Mutations in a nanobody designed against a bacterial acyltransferase

The starting design was a nanobody (VHH) of 114 residues, modelled in complex with a bacterial acyltransferase, of which the chain shown may be a single domain. All structures and binding outcomes described here were computed, and none was measured.

Target sequence: MGNNSYINPNCIIICQEKIEIGNECAISWNFTAMDTDLHHITGSPLTAPIIIEDNVWIGANVTVLKGVRIGKGAVIAAQAVVTKNVPPHSLVAGNPAKLIREQVEWKM

Starting nanobody: QVQLVESGGGLVQAGGSLRLSCAASGSSISSYNVGWYRQAPGKQRELVAAILIGPPLVYADSVKGRFTLSRDNAKNTVYLQMNSLKPEDTAVYYCNVLGEDEYWGQGTQVTVSS

In silico complex, binder last:
């Protein structure tokens, strides 16, 4: 986990390969990250790394699945289920998460 | 189920200001990720600002520094303060819950003359 990043309580981190968290990230309550399907699925790798780049905001009750890269400065709205990569400086929301807008900035 | 109604639009000269309101009924507005969107004629609707559950405020780069979000929970209302308005800000403005694609209010027209 990078510098000045924090994770609030009740997070579930299931790491069988790699989960990286960059600098200056803010991760809210009940975050779930799993870099594994926990079961073998034909035609899909069991694990794939999760990479959360710098300055990412992750809202409460967010789930991130295997192989997802969340780009620098991205914002993951609360309750999202992130199944695909998130571009840098982008807002995503929903289950499954979808791109709401690129070229955004977040602040407290 | 929350219902959102936009108001506060109007005609203003470039450089001027307007404050839009997004009034909620049926539920507390603080329980939702709320976005302000705009749609100019012939263009797709685009998010310009969002006030999320939790502390973060989100702004499109094109409006950063000119638009400011706030929320008044007692009035169950989100505000979009728009300063230093430009002709390219001319659009119908909508507020909606992030991720909602089917149900939109009437919107409020903002027209910025040069």
């Amino acid at each position: 986990m990078g510098n000045n990043s924090y994770i609030n309580p009740n997070c579930i981190i299931i790491c069988q390969e790699k989960i990286e968290i960059g600098n200056e990230c803010a991760i809210s309550w009940n975050f779930t990250a799993m870099d594994t399907d926990l079961h073998h699925i034909t035609g899909s790798p069991l694990t794939a790394p999760i990479i959360i780049e710098d300055n990412v905001w992750i809202g409460a009750n967010v789930t991130v699945l295997k192989g997802v890269r969340i780009g620098k400065g991205a914002v993951i709205a609360a309750q999202a289920v992130v199944t695909k990569n998130v571009p840098p400086h982008s807002l995503v929301a929903g289950n499954p998460a979808k791109l709401i807008r690129e070229q955004v900035e977040w602040k407290m | 189920q929350v219902q959102l109604v936009e108001s506060g639009g109007g005609l203003v000269q470039a450089g001027g200001s307007l404050r839009l309101s997004c009034a909620a009924s049926g539920s507390s507005i603080s329980s939702y990720n709320v976005g302000w969107y705009r749609q100019a004629p012939g263009k797709q609707r685009e998010l310009v600002a969002a006030i999320l559950i939790g502390p973060p405020l989100v702004y499109a780069d094109s409006v950063k520094g000119r638009f400011t979000l706030s929320r008044d929970n007692a009035k169950n209302t989100v505000y979009l303060q728009m300063n230093s308005l430009k002709p390219e800000d001319t659009a119908v403005y909508y507020c909606n819950v992030l991720g909602e694609d089917e149900y939109w209010g009437q919107g409020t027209q903002v027209t910025v003359s040069s």

Residues are numbered sequentially along each chain, without an antibody numbering scheme. At the outset, the nanobody's CDR2 and adjoining framework ran alongside the end of the target chain, with backbone hydrogen bonds from binder L57, Y59 and D61 to target K107, E105 and Q103, respectively. Binder V58 rested against target V75 and V104, while binder I53 met target A78, and binder P55 and P56 lay by target W57. In the framework, binder L47 covered target I100 and R101, and binder E46 and K64 formed salt bridges with target R101 and E105. From CDR3, binder L98 reached target L91 and A93, and binder G99 and D101 engaged target K98.

In each round, a script mutated the nanobody's best version so far, called the working design, and the variant was compared with it.

Round 1. The CDR2 mutation P55I weakened the modelled interaction. The proline had touched target W57 and M108, whereas the isoleucine found no lasting partner, and a new contact between binder A60 and target R101 did not compensate. Proline restricts the backbone, so it may have helped to shape this turn. The starting design was retained.

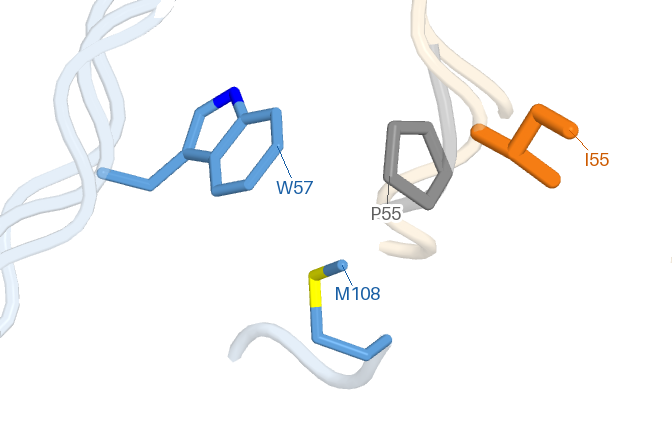
P55I beside target W57 and M108, with the old side chain in gray, the new one in orange and target residues in blue. Dashes in these pictures mark polar contacts in a single prediction; the description keeps to bonds found in a majority of the models.

Round 2. With N33G in CDR1, the modelled interaction became much weaker. The asparagine had only grazed target A77 and A78, yet the glycine variant could not be placed reliably on the target. So light a contact hardly explains the loss, though glycine may have loosened the loop or left a gap. The mutation was discarded.

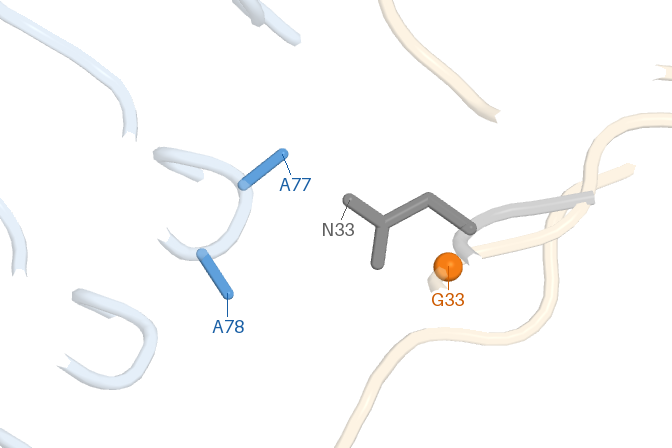
N33G with target A77 and A78.

Round 3. V58A, in CDR2, made the modelled interaction far weaker. Valine had sat against target V75 and V104, and with alanine no dependable binding arrangement emerged. A branched, nonpolar side chain suits both an extended backbone and these greasy neighbours, and a lone methyl group was probably too small to fill the space. Valine stayed.

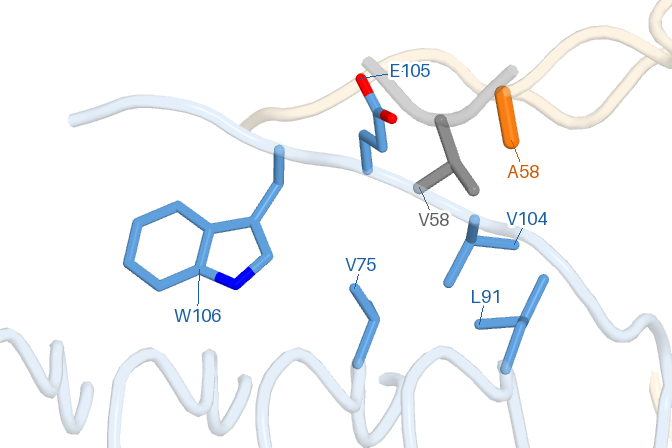
V58A among target V75, L91, V104 and W106.

Round 4. The pair N33D/P56V, spanning CDR1 and CDR2, strengthened the modelled interaction. Aspartate formed a hydrogen bond to the backbone of target A78, which asparagine had merely brushed. Valine kept the proline's contact with target W57 and added target W106, setting a nonpolar group against both tryptophans. Binder L57 also gained side-chain contact with target K107, while binder P55, Y59 and L98 lost their packing against target W57, K107 and A93, respectively. Either mutation could have supplied the benefit, and both entered the working design.

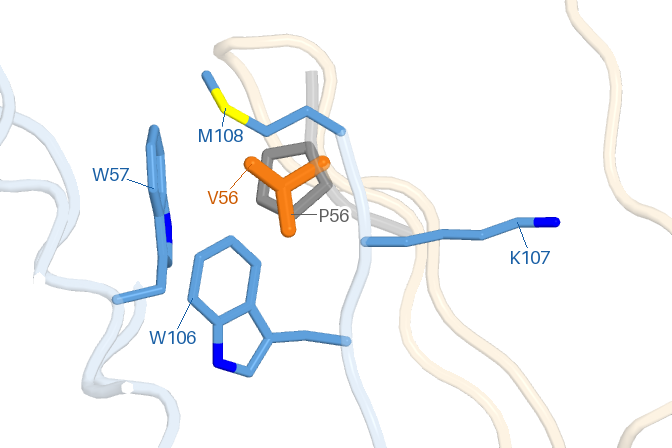
P56V with target W57, W106, K107 and M108.

Round 5. P55I, now made in the new working design, again gave a weaker modelled interaction. Proline had been in faint contact with target M108, and isoleucine was similarly marginal against target K107 and M108. These contacts do little to explain the result, which pointed instead to a role for proline in loop shape. It was kept.

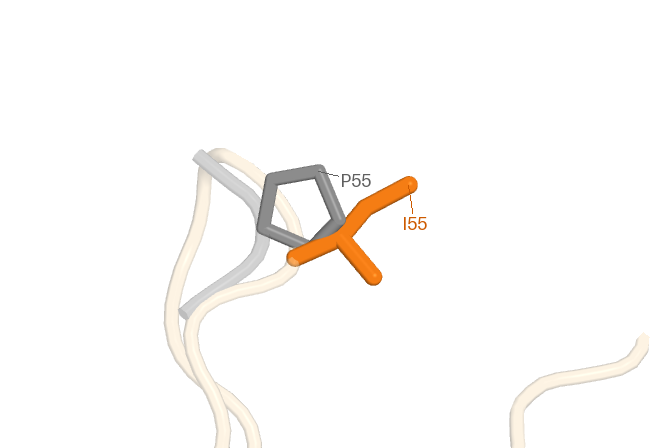
P55I, with no target residue near enough to be drawn.

Round 6. The CDR1 mutation V34I left the modelled interaction essentially unchanged. Neither side chain made sustained contact with the target, although binder L52 settled against target W57 in the variant. An extra carbon away from the interface was apparently tolerated, but it was not carried forward.

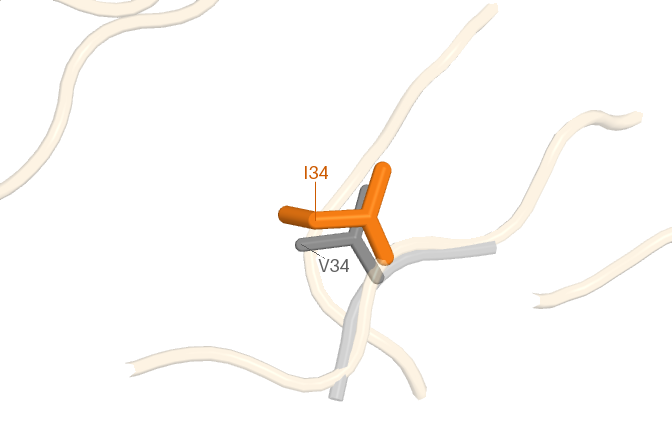
V34I, with no target residue within drawing range.

Round 7. Combining V58S in CDR2 with D101E in CDR3 greatly weakened the modelled interaction. Serine gave up the packing against target V75 and V104 for a hydrogen bond to target R101. Glutamate formed a salt bridge with target K98, where the aspartate no longer had a stable partner. Binder P55 and L98 gained contacts with target W57 and A77, but binder E46 lost its salt bridge and binder L57 lost its hold on target K107, backbone bond included. The mutations were not separated, though round 3 made the loss of valine the likelier cause. Both were dropped.

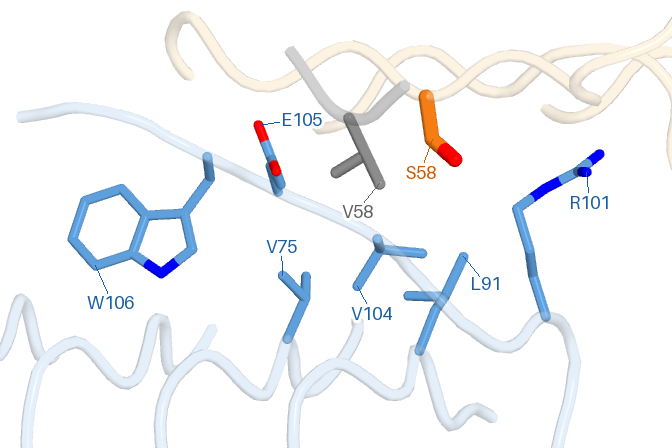
V58S with target V75, L91, R101 and V104.

Round 8. A much weaker modelled interaction followed V56Y in CDR2. Valine had fitted against target W57 and W106, but the tyrosine variant had no convincing placement. Aromatic rings often pair well with tryptophan, yet this site had accommodated the compact proline and valine and perhaps lacked room for more. The working design was unchanged.

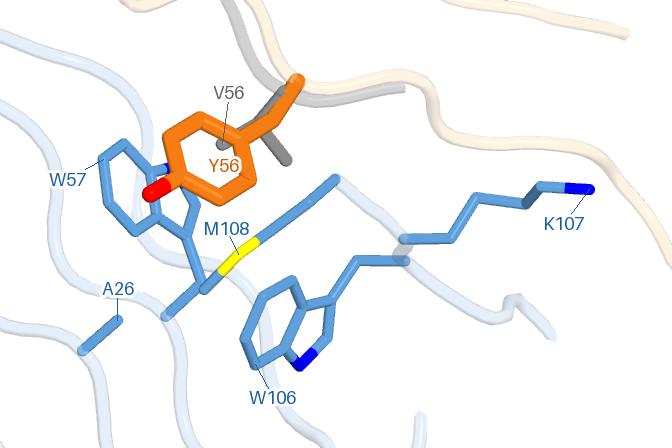
V56Y near target W57, W106, K107 and M108.

Round 9. A50Y/Y59R, both in CDR2, left the modelled interaction far weaker. Binder A50 had no regular contact with the target, while binder Y59 had bonded through its backbone to target E105. The variant's position was too uncertain to read contacts from. Tyrosine at 50 might have crowded its surroundings, or arginine might have been repelled by target K107, but the two could not be distinguished. Neither was retained.

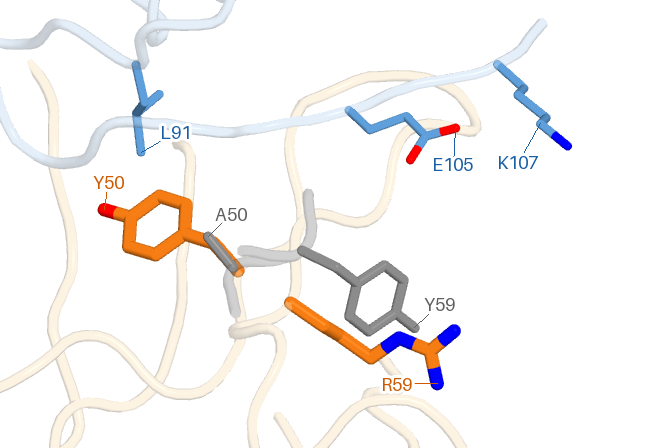
A50Y/Y59R with target L91, E105 and K107.

Round 10. In CDR3, L98Y sharply weakened the modelled interaction. Leucine had leaned on target L91, and its replacement left no trustworthy model of the complex. The small nonpolar patch around target L91, A93 and I100 probably suited an aliphatic side chain better than a long, rigid ring with a polar tip. Leucine remained.

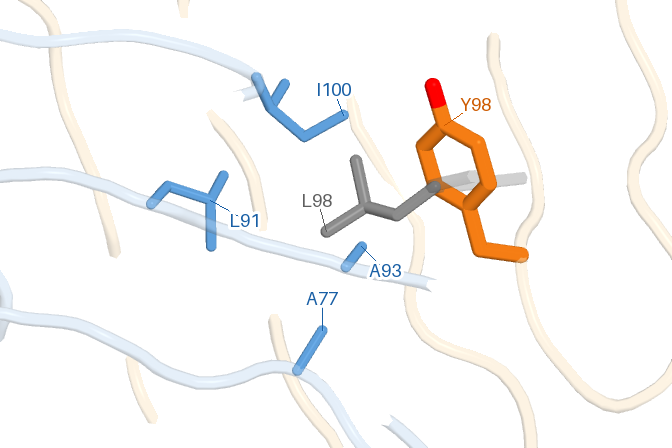
L98Y, overlaid on the earlier design's pose, with target A77, L91, A93 and I100.

Round 11. The modelled interaction was much weaker with D33F in CDR1. Phenylalanine could not reproduce the aspartate's hydrogen bond to the backbone of target A78, and no reliable complex was obtained. Together with round 2, this suggested that the position needed a modest polar side chain, glycine offering too little and phenylalanine too much bulk. Aspartate was kept.

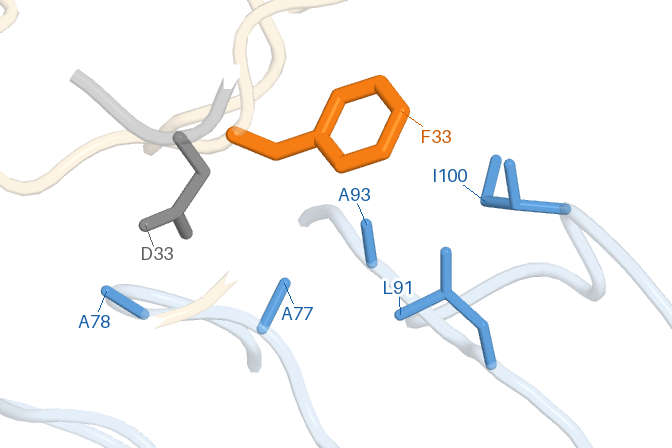
D33F with target A77, A78, L91 and A93.

Round 12. I53E/P55F, in the CDR2 turn, weakened the modelled interaction. Isoleucine had only skimmed target W57, whereas glutamate lay against it and hydrogen-bonded to target S28. Phenylalanine lacked even the proline's faint contact with target M108. The nanobody shifted, bringing binder L52 onto target W57 and A77 and binder L57 onto target V75, but pulling binder E46 and L47 from their contacts at target I100 and R101. The gains in CDR2 apparently did not repay the framework's losses, although neither mutation could be blamed alone. Both were set aside.

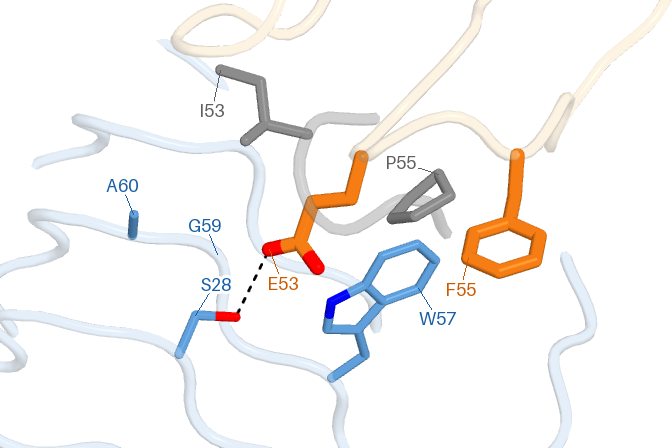
I53E/P55F with target S28, W57, G59 and A60.

Round 13. Introducing L52Y into CDR2 made the modelled interaction far weaker. Leucine had made only glancing contact with target W57 and V75, and with tyrosine the nanobody found no well-defined position. A lightly touching residue may still have little space around it, and the larger ring plausibly did not fit. The mutation was rejected.

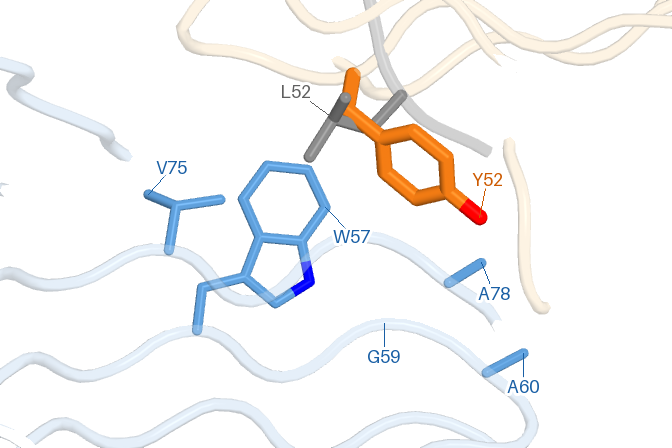
L52Y with target W57, V75 and A78.

Round 14. G99P, in CDR3, gave a stronger modelled interaction. Glycine had scarcely reached target I100, whereas the proline ring rested on target A93 and G94, and neighbouring binder L98 gained contact with target I100. Such small target residues leave a shallow surface that a compact ring can cover, and proline may also have stiffened the loop in a useful shape. This variant became the working design.

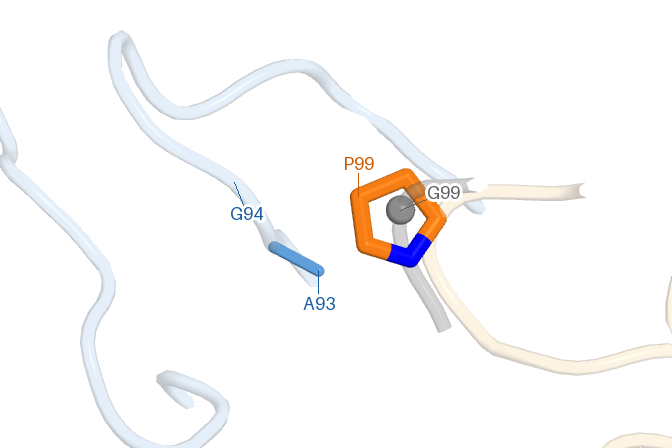
G99P with target A93 and G94.

Round 15. After L57Y/Y59W in CDR2, the modelled interaction was about as strong as before. The backbone hydrogen bonds to target K107 and E105 survived. Tyrosine at 57 contacted target M108 instead of the K107 side chain, which tryptophan at 59 now covered. Contact with target L91 passed from binder L98 to binder L47. These positions appeared to work largely through their backbones, which would explain their tolerance of larger rings. The pair was not adopted.

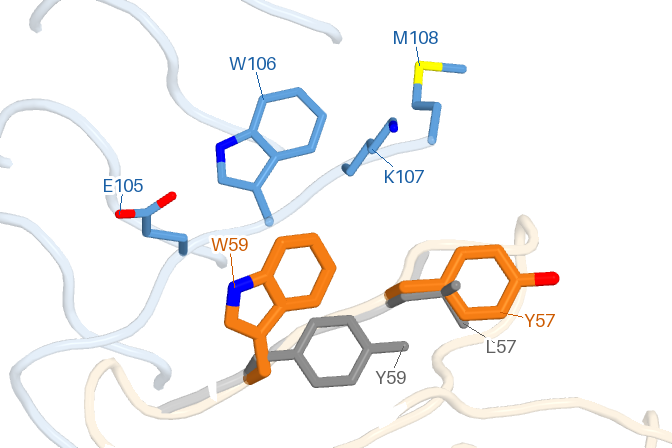
L57Y/Y59W along target E105, W106, K107 and M108.

Round 16. Restoring two starting residues with V56P/P99G, in CDR2 and CDR3, weakened the modelled interaction. Proline at 56 touched target W57 but not W106. Glycine at 99 exchanged the packing on target A93 and G94 for a backbone hydrogen bond to target K98. Binder L98 lost target I100, while binder P55 regained target M108. Undoing round 14 could alone have accounted for the decline, so the contribution of V56 remained unresolved. The working design stood.

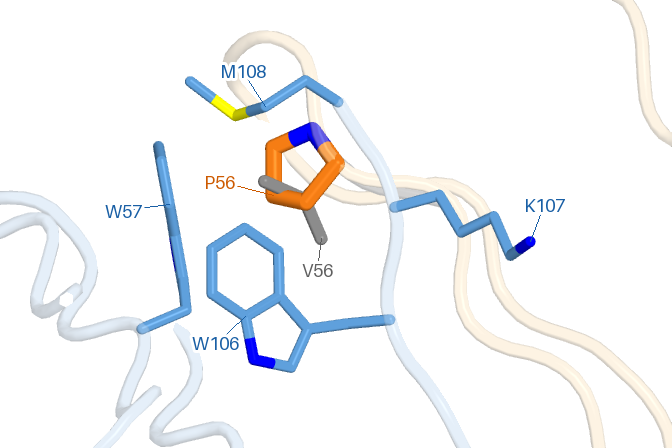
V56P with target W57, W106, K107 and M108.

Round 17. With L52W/V56D in CDR2, the modelled interaction weakened greatly. Binder L52 had rested on target A77, and binder V56 on target W57 and W106, but the variant could not be positioned with any certainty. Tryptophan may have overcrowded position 52, as tyrosine seemed to, and aspartate would have put a charge against nonpolar rings. Either could have sufficed, and neither was kept.

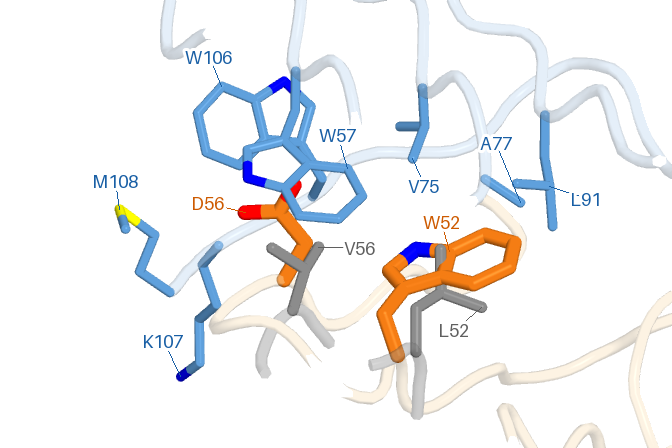
L52W/V56D, overlaid on the earlier design's pose, with target W57, V75, A77 and W106.

The best design overall was that of round 14, carrying N33D/P56V/G99P. Its modelled interaction was far stronger than that of the starting design, and its interface was predicted with confidence.

Final nanobody: QVQLVESGGGLVQAGGSLRLSCAASGSSISSYDVGWYRQAPGKQRELVAAILIGPVLVYADSVKGRFTLSRDNAKNTVYLQMNSLKPEDTAVYYCNVLPEDEYWGQGTQVTVSS

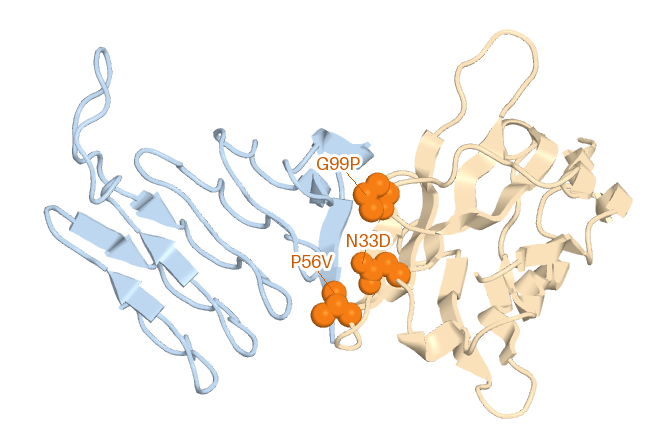
The whole final complex, with the target in pale blue, the binder in pale orange and side chains that differ from the start as orange spheres.

The predictions favored a binder that paired its backbone with target Q103, E105 and K107 through positions 61, 59 and 57, with some freedom in the side chains at 57 and 59. The framework supported this pairing, with acidic E46 opposite target R101, basic K64 opposite target E105, and nonpolar L47 over target I100 and R101. None of these was mutated, nor was binder D61, which remained close to the like charge of target E105.

Around that backbone pairing, the models preferred compact nonpolar side chains: binder V58 against target V75 and V104, V56 against target W57 and W106, L52 against target A77, L98 against target L91 and I100, and P99 over target A93 and G94. Proline was also preferred at binder position 55, possibly for loop shape. Position 33 favored a small polar residue, although the aspartate's hydrogen bond to target A78 was not among the final model's main contacts.

The changes to avoid, on these predictions, were shrinking binder V58, replacing P55, putting glycine at 33, and introducing aromatic rings at 33, 52, 56 or 98. New polar contacts did not pay in variants that also lost nonpolar packing or the framework's hold on the target.